An isoleucine in a loop of the target, a transcription elongation factor from the TACK group of archaea, lay against the starting nanobody with a polar neighbor on either side. A second isoleucine, on a strand, followed a lysine and a proline, so the site offered nonpolar surface alongside charges and hydrogen-bonding groups.

Target sequence: MGRRKRRVIKVFKRKLPKILACPRCGNISLIVERVSDDLVNIKCGTCHLLYSYPASKEKEYIDTYNEFIDKINSGEIKI

Starting nanobody: QVQLVESGGGLVQPGGSLRLSCAASGFSISDHGNSWVRQAPGEGFEWVSSIDINGTTYDGDSAKGRFTTSRDDAKNTLYLQMSNLQPEDTGVYYCATHVYYYDGGWEHSWGQGTQVTVSS

Predicted complex (target, then binder):
């Protein structure tokens, strides 16, 4: 199945973080990386946003990021 | 099919310089944005720098004034020129090629990394 989440170009990247656009500064310097079975760190290398976010290990990093963005937009999370 | 291979790491003294290379195969490196990311022993990942498809570079605090990211399209290779290296720059350096992905994110193809050790 050719899919948008293609895992793949060639390599499954479950151990490596995602690099994403920062919701505070807009730069593609935001790293989402897992620190435990239920926690990820979300940190920006440009503006130094740092947030520890609950996320089960089954959840894809992009889904965690989208939840984080939604909570910022709703005001549940302040950055 | 798609592959990134980092090289050029090594042991240097504080104040020294290294040039890291990231050779791409299976795709054209100029069709995507690229990033350098590093991981120190026992720590999380740190974004170092990026270069976009237009050649514009973006530097993290650790890179500003010391590291230069560039791309040679003819050699299909991304470079990181590092100068004035300090012990805190020790770590494994990875290149990642952005493969654009929707929803504000990027899918990345990652290399295996190259070790940089800065020690007297």
């Amino acid at each position: 199945m050719g899919r948008r989440k293609r895992r793949v170009i060639k390599v499954f990247k479950r151990k490596l973080p995602k690099i994403l656009a920062c919701p505070r500064c807009g730069n593609i310097s935001l790293i989402v990386e897992r620190v435990s079975d239920d926690l990820v760190n979300i940190k920006c290398g440009t503006c130094h946003l740092l947030y520890s976010y609950p996320a089960s290990k089954e959840k894809e990093y992009i889904d965690t990021y989208n939840e984080f963005i939604d909570k910022i937009n709703s005001g549940e999370i302040k950055i | 099919q798609v592959q990134l291979v980092e090289s050029g790491g090594g042991l240097v003294q504080p104040g020294g310089s290294l040039r890291l290379s990231c050779a791409a195969s299976g795709f054209s490196i100029s069709d995507h944005g690229n990033s350098w990311v590093r991981q120190a022993p026992g720590e999380g990942f740190e974004w170092v720098s990026s270069i976009d498809i237009n050649g514009t570079t973006y530097d993290g605090d650790s890179a500003k004034g010391r590291f230069t990211t560039s791309r040679d399209d003819a050699k299909n290779t991304l470079y990181l020129q590092m100068s004035n290296l300090q012990p805190e720059d020790t770590g494994v350096y990875y290149c990642a090629t952005h493969v654009y992905y929707y929803d504000g994110g990027w899918e990345h193809s990652w290399g295996q990394g190259t070790q940089v050790t800065v020690s007297s």

Residues are numbered sequentially along each chain, without an antibody numbering scheme. All structures and outcomes were computed, each effect coming from a comparison of predicted interfaces rather than from a measurement.

The loop isoleucine, target Ile28, met binder His98 and Trp106, while the strand isoleucine, target Ile19, met binder His108 and Trp110. Framework residues Phe45 and Trp47 covered further parts of the site. Each design was made from, and compared with, the best one so far, called the reference.

## Design 1: Asp103 to Asn

Binder Asp103, in CDR3, had no persistent contact with the target. Its replacement by Asn had essentially no predicted effect. The pose shifted, but Asn103 found no partner either, suggesting that this charge mattered little.

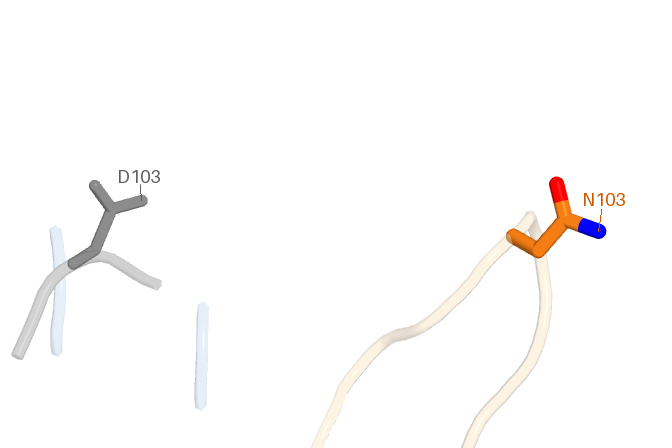
Asp103 to Asn, with the old side chain in gray and the new in orange; target residues, blue in these close-ups, are too distant to appear here. The close-ups each come from a single predicted structure, whose polar contacts are dashed; the text follows the consensus of the predictions, so the two can differ.

## Design 2: Ser50 to Trp

Binder Ser50, in CDR2, only grazed target Ile28. Carrying Trp there, the binder was predicted to bind far worse than the reference. It could no longer be placed reliably on the target, probably because the indole ring needed more room than the site allowed.

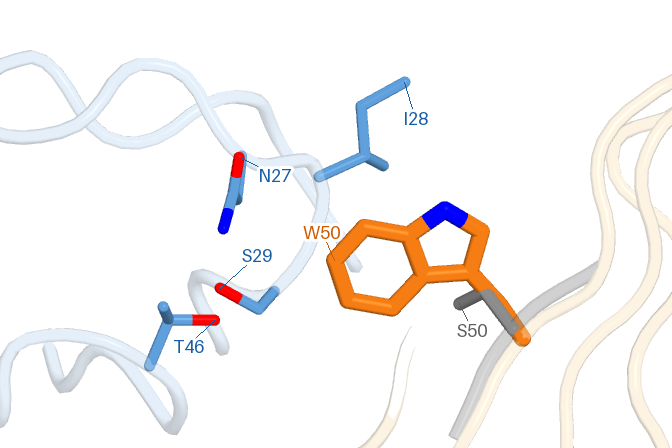
Ser50 to Trp, overlaid on the earlier pose beside target Asn27, Ile28, Ser29 and Thr46.

## Design 3: Tyr102 to Asp

Binder Tyr102, in CDR3, made no lasting target contact. With Asp in its place, the modelled complex appeared less stable than the reference. The pose became uncertain, a result that the contacts did not explain.

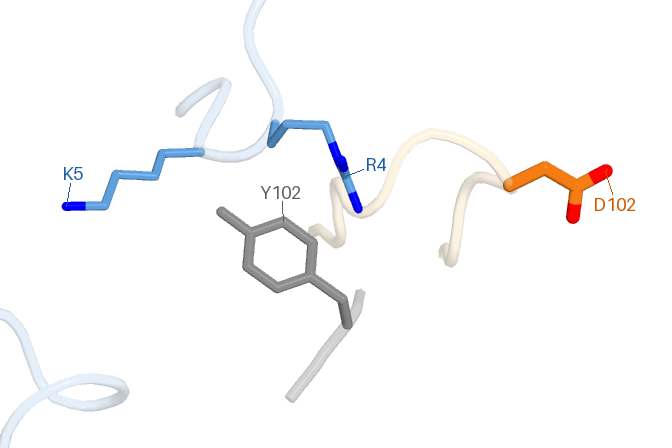
Tyr102 to Asp, overlaid on the earlier pose near target Arg4 and Lys5.

## Design 4: His98 to Glu

Binder His98, in CDR3, rested against target Ile28. The computed verdict on Glu was strongly detrimental. No dependable pose emerged. A ring can cover a hydrocarbon side chain, whereas a carboxylate would probably have lost water there without gaining a partner.

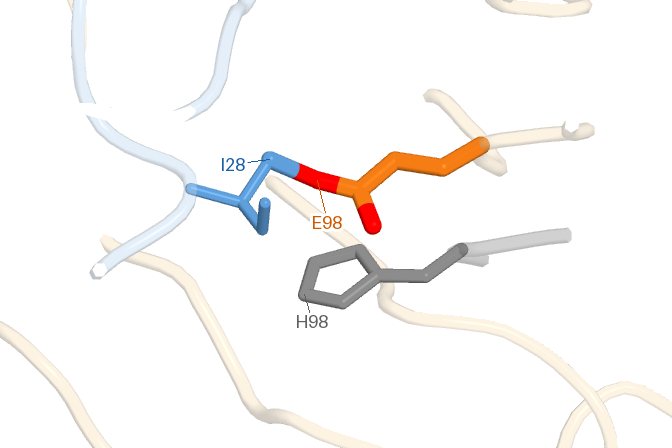
His98 to Glu, with target Ile28.

## Design 5: His108 to Leu

Binder His108, in CDR3, lay against target Lys18 and Ile19 and hydrogen-bonded to the Ile19 backbone. With Leu, predicted affinity decreased relative to the reference, and the binding mode was poorly defined. A leucine side chain cannot form hydrogen bonds, so this position likely needed more than nonpolar bulk.

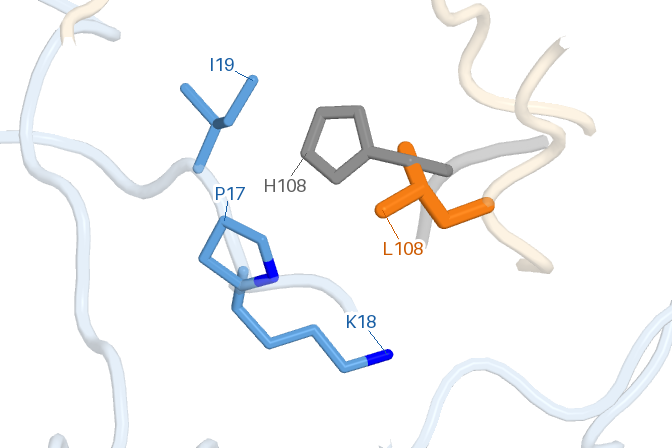
His108 to Leu, overlaid on the earlier pose beside target Pro17, Lys18 and Ile19.

## Design 6: Tyr101 to Ser

Binder Tyr101, in CDR3, had no regular partner on the target. The Ser replacement was predicted to be affinity-neutral. Although the pose moved, Ser101 also stayed unengaged, so the ring apparently contributed little.

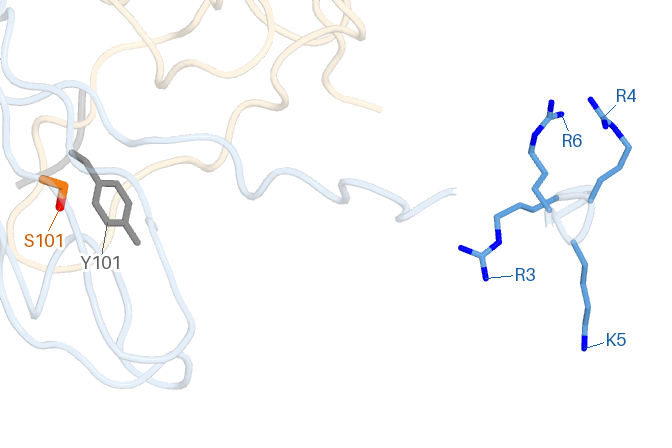
Tyr101 to Ser, near target Arg3, Arg4, Lys5 and Arg6.

## Design 7: Gly105 to Ile

Binder Gly105, in CDR3, brushed target Ile62, a helix residue. Replacement by Ile left the predicted interaction about the same. Ile105 made equally marginal contact, suggesting that the added bulk was tolerated but hardly buried.

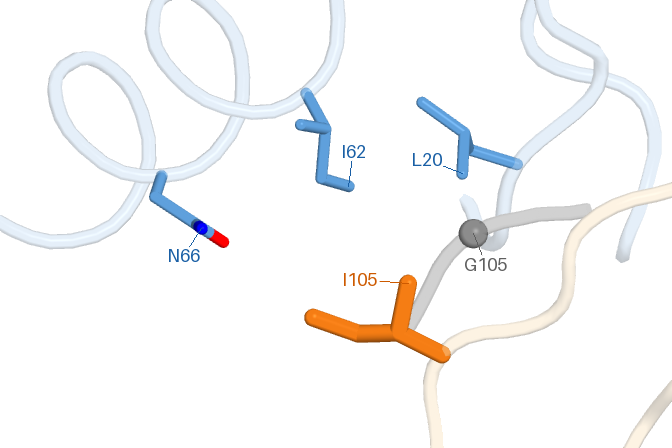
Gly105 to Ile, with target Leu20, Ile62 and Asn66.

## Design 8: Tyr101 to Phe

The reference was still the starting nanobody, with its unengaged Tyr101. Carrying Phe there, the binder was expected to bind much like the reference. Phe101 formed no steady contact, and together with the Ser result this implied that neither hydroxyl nor ring was needed.

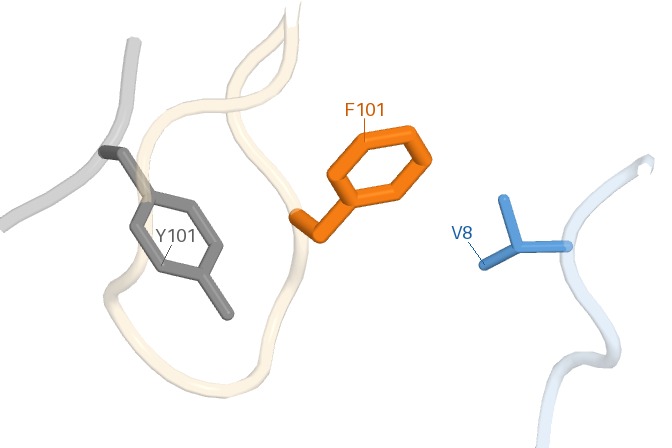
Tyr101 to Phe, near target Val8.

## Design 9: Ser50 to Asn

Binder Ser50 sat just within reach of target Ile28. With Asn, the modelled complex appeared more stable than the reference. Asn50 hydrogen-bonded to the Ile28 backbone. Its amide probably spanned a gap too wide for Ser while avoiding the bulk of Trp. This design became the reference.

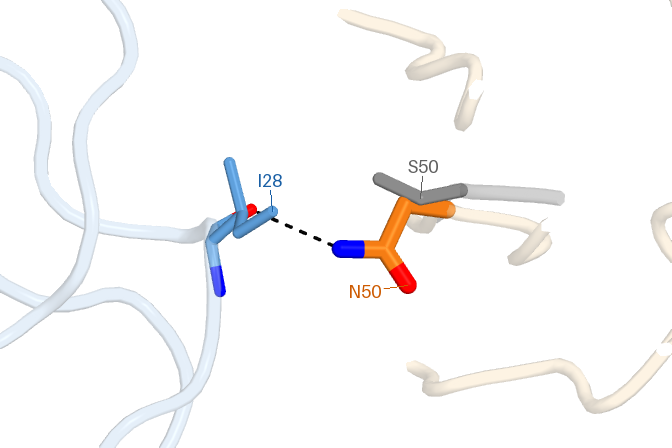
Ser50 to Asn, with target Ile28.

## Design 10: Glu107 to Val

Binder Glu107, in CDR3, formed a salt bridge with target Lys18. The Val replacement was judged highly detrimental in the prediction and gave no trustworthy pose. Val could not pair with the lysine, and its branched side chain may also have strained the loop.

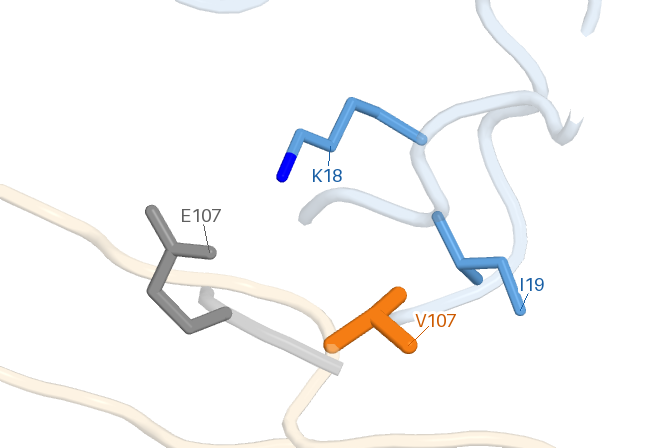
Glu107 to Val, overlaid on the earlier pose beside target Lys18 and Ile19.

## Design 11: Ser35 to Arg and Ala96 to Val

Binder Ser35, in CDR1, lightly touched target Ile19 and Ile28, and Ala96, in CDR3, just reached Ile19. With Arg35 and Val96 together, predicted affinity fell far below that of the reference. The binder had no well-defined placement. Crowding near the isoleucines was a plausible cause, but neither replacement could be singled out.

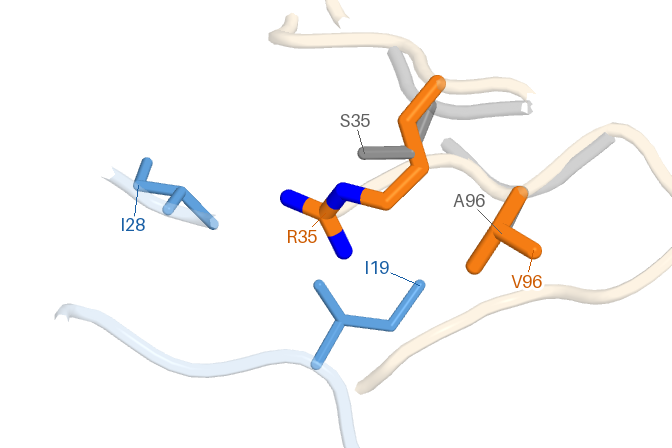
Ser35 to Arg and Ala96 to Val, overlaid on the earlier pose beside target Ile19 and Ile28.

## Design 12: His108 to Gln

Binder His108 still contacted target Lys18 and Ile19, including the latter's backbone. The Gln replacement was classed as affinity-enhancing in the prediction. Gln108 kept the backbone hydrogen bond and the packing against Ile19, while binder Trp106 gained contact with target Ile62. A flexible, neutral amide may have preserved the polar link that Leu could not, while letting CDR3 settle better. This design, carrying Asn50 and Gln108, became the reference.

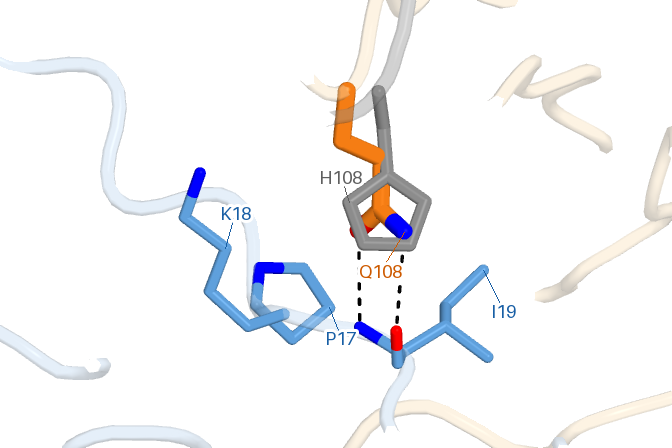
His108 to Gln, with target Pro17, Lys18 and Ile19.

## Design 13: Gly33 to Met and Tyr58 to Lys

Neither binder Gly33, in CDR1, nor Tyr58, in CDR2, consistently touched the target. Their joint replacement by Met and Lys was predicted to be favorable. Met33 settled against target Ile28, and Lys58 hydrogen-bonded to target Asn27. Each long side chain seemed to bring suitable chemistry to this loop, one nonpolar and one polar, although their contributions could not be separated. Both joined Asn50 and Gln108 in the new reference.

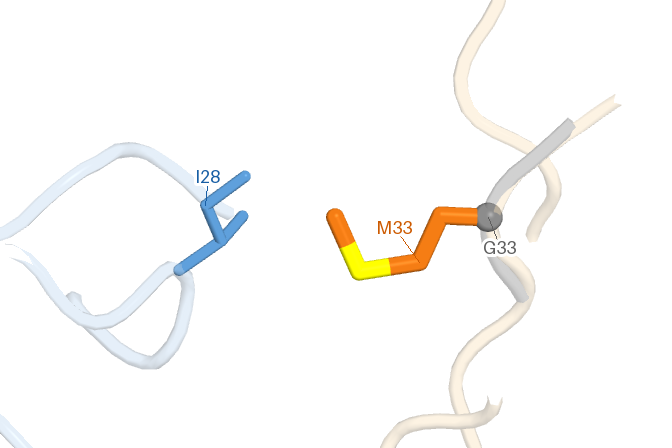
Gly33 to Met, with target Ile28.

## Design 14: Asn50 to Ser and Gln108 to Arg

Binder Asn50 hydrogen-bonded to the backbone of target Ile28, and Gln108 to that of Ile19, while also lying against Lys18 and Ile19. Carrying Ser50 and Arg108, the binder was predicted to bind far worse than the reference. The pose shifted, Ser50 merely skimmed Ile28, and Arg108 had no stable contact. Losing both backbone bonds probably mattered, and Lys18 may have repelled Arg, but the cost could not be divided between the replacements.

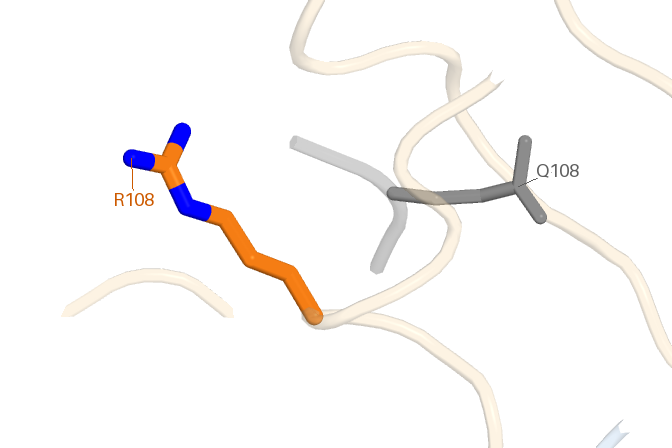
Gln108 to Arg, with no target residue near enough to be drawn.

## Design 15: Ser35 to Glu

Binder Ser35 now made only faint contact with target Ile19. With Glu there, the modelled complex appeared much less stable than the reference, and its arrangement was unresolved. Like Arg earlier, Glu placed a larger, charged group near nonpolar surface, so size, charge or both may have been responsible.

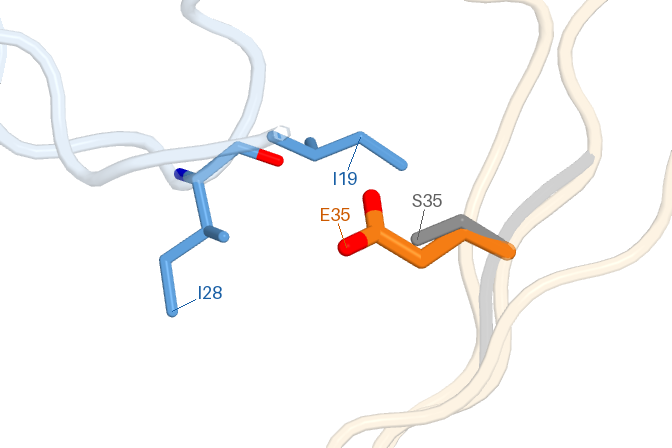
Ser35 to Glu, overlaid on the earlier pose beside target Ile19 and Ile28.

## Design 16: Gln108 to Glu

Binder Gln108 touched target Lys18 and Ile19 and held its hydrogen bond to the Ile19 backbone. The computed verdict on Glu was detrimental. Glu108 kept those contacts and added a salt bridge to Lys18, but the pose shifted. Binder Phe45 gained contact with target Glu33, and binder Tyr101 and Glu107 engaged target Arg7, the latter through a salt bridge. Meanwhile, binder Val37 left target Ile31, and binder Lys58 lost its bond to target Asn27. These losses, perhaps with the cost of desolvating a charge, apparently outweighed the new ion pairs.

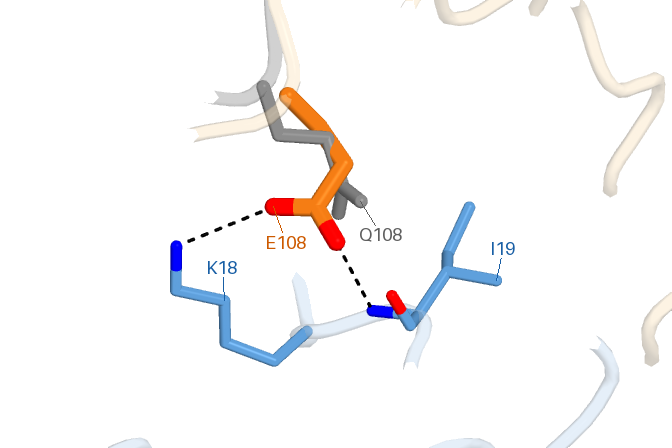
Gln108 to Glu, with target Lys18 and Ile19.

## The resulting nanobody

Design 13, carrying Met33, Asn50, Lys58 and Gln108, was the best overall. Its interface was modelled with confidence, and it was predicted to bind far better than the starting nanobody.

Final sequence: QVQLVESGGGLVQPGGSLRLSCAASGFSISDHMNSWVRQAPGEGFEWVSNIDINGTTKDGDSAKGRFTTSRDDAKNTLYLQMSNLQPEDTGVYYCATHVYYYDGGWEQSWGQGTQVTVSS

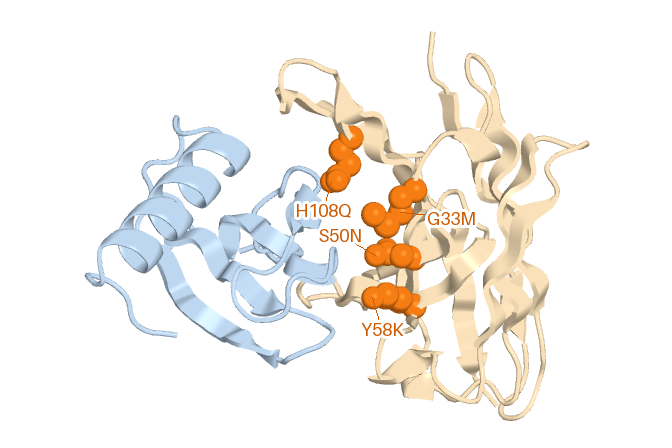
The final complex, with the target in pale blue, the binder in pale orange and the side chains that differ from the start as orange spheres.

## What the target favored

The predictions favored nonpolar and aromatic cover for the target's hydrophobic residues. In the final model, binder Val37, His98, Gln108 and Trp110 surrounded target Ile19, while Phe45, Tyr94 and Trp110 covered Leu16. Binder Trp47 lay over target Ser29, Ile31 and Gly45, Trp106 against Leu20, and Met33 against Ile28. Phe45 also made backbone hydrogen bonds with target Glu33 and Lys43, and binder Asp61 bonded to target His48. The framework contacts were never tested by replacement.

Neutral amides were preferred where the target offered backbone groups: Asn at binder position 50 for Ile28, and Gln at 108 for Ile19. Lys58 supplied a polar partner for target Asn27, though it was tested only together with Met33.

The predictions also favored keeping a small Ser at binder position 35, His at 98, Tyr at 102 and Glu at 107, whereas positions 101, 103 and 105 tolerated the replacements tried. They argued against a bulky ring at 50, Leu or a charged residue at 108, and new charges beside the two central isoleucines.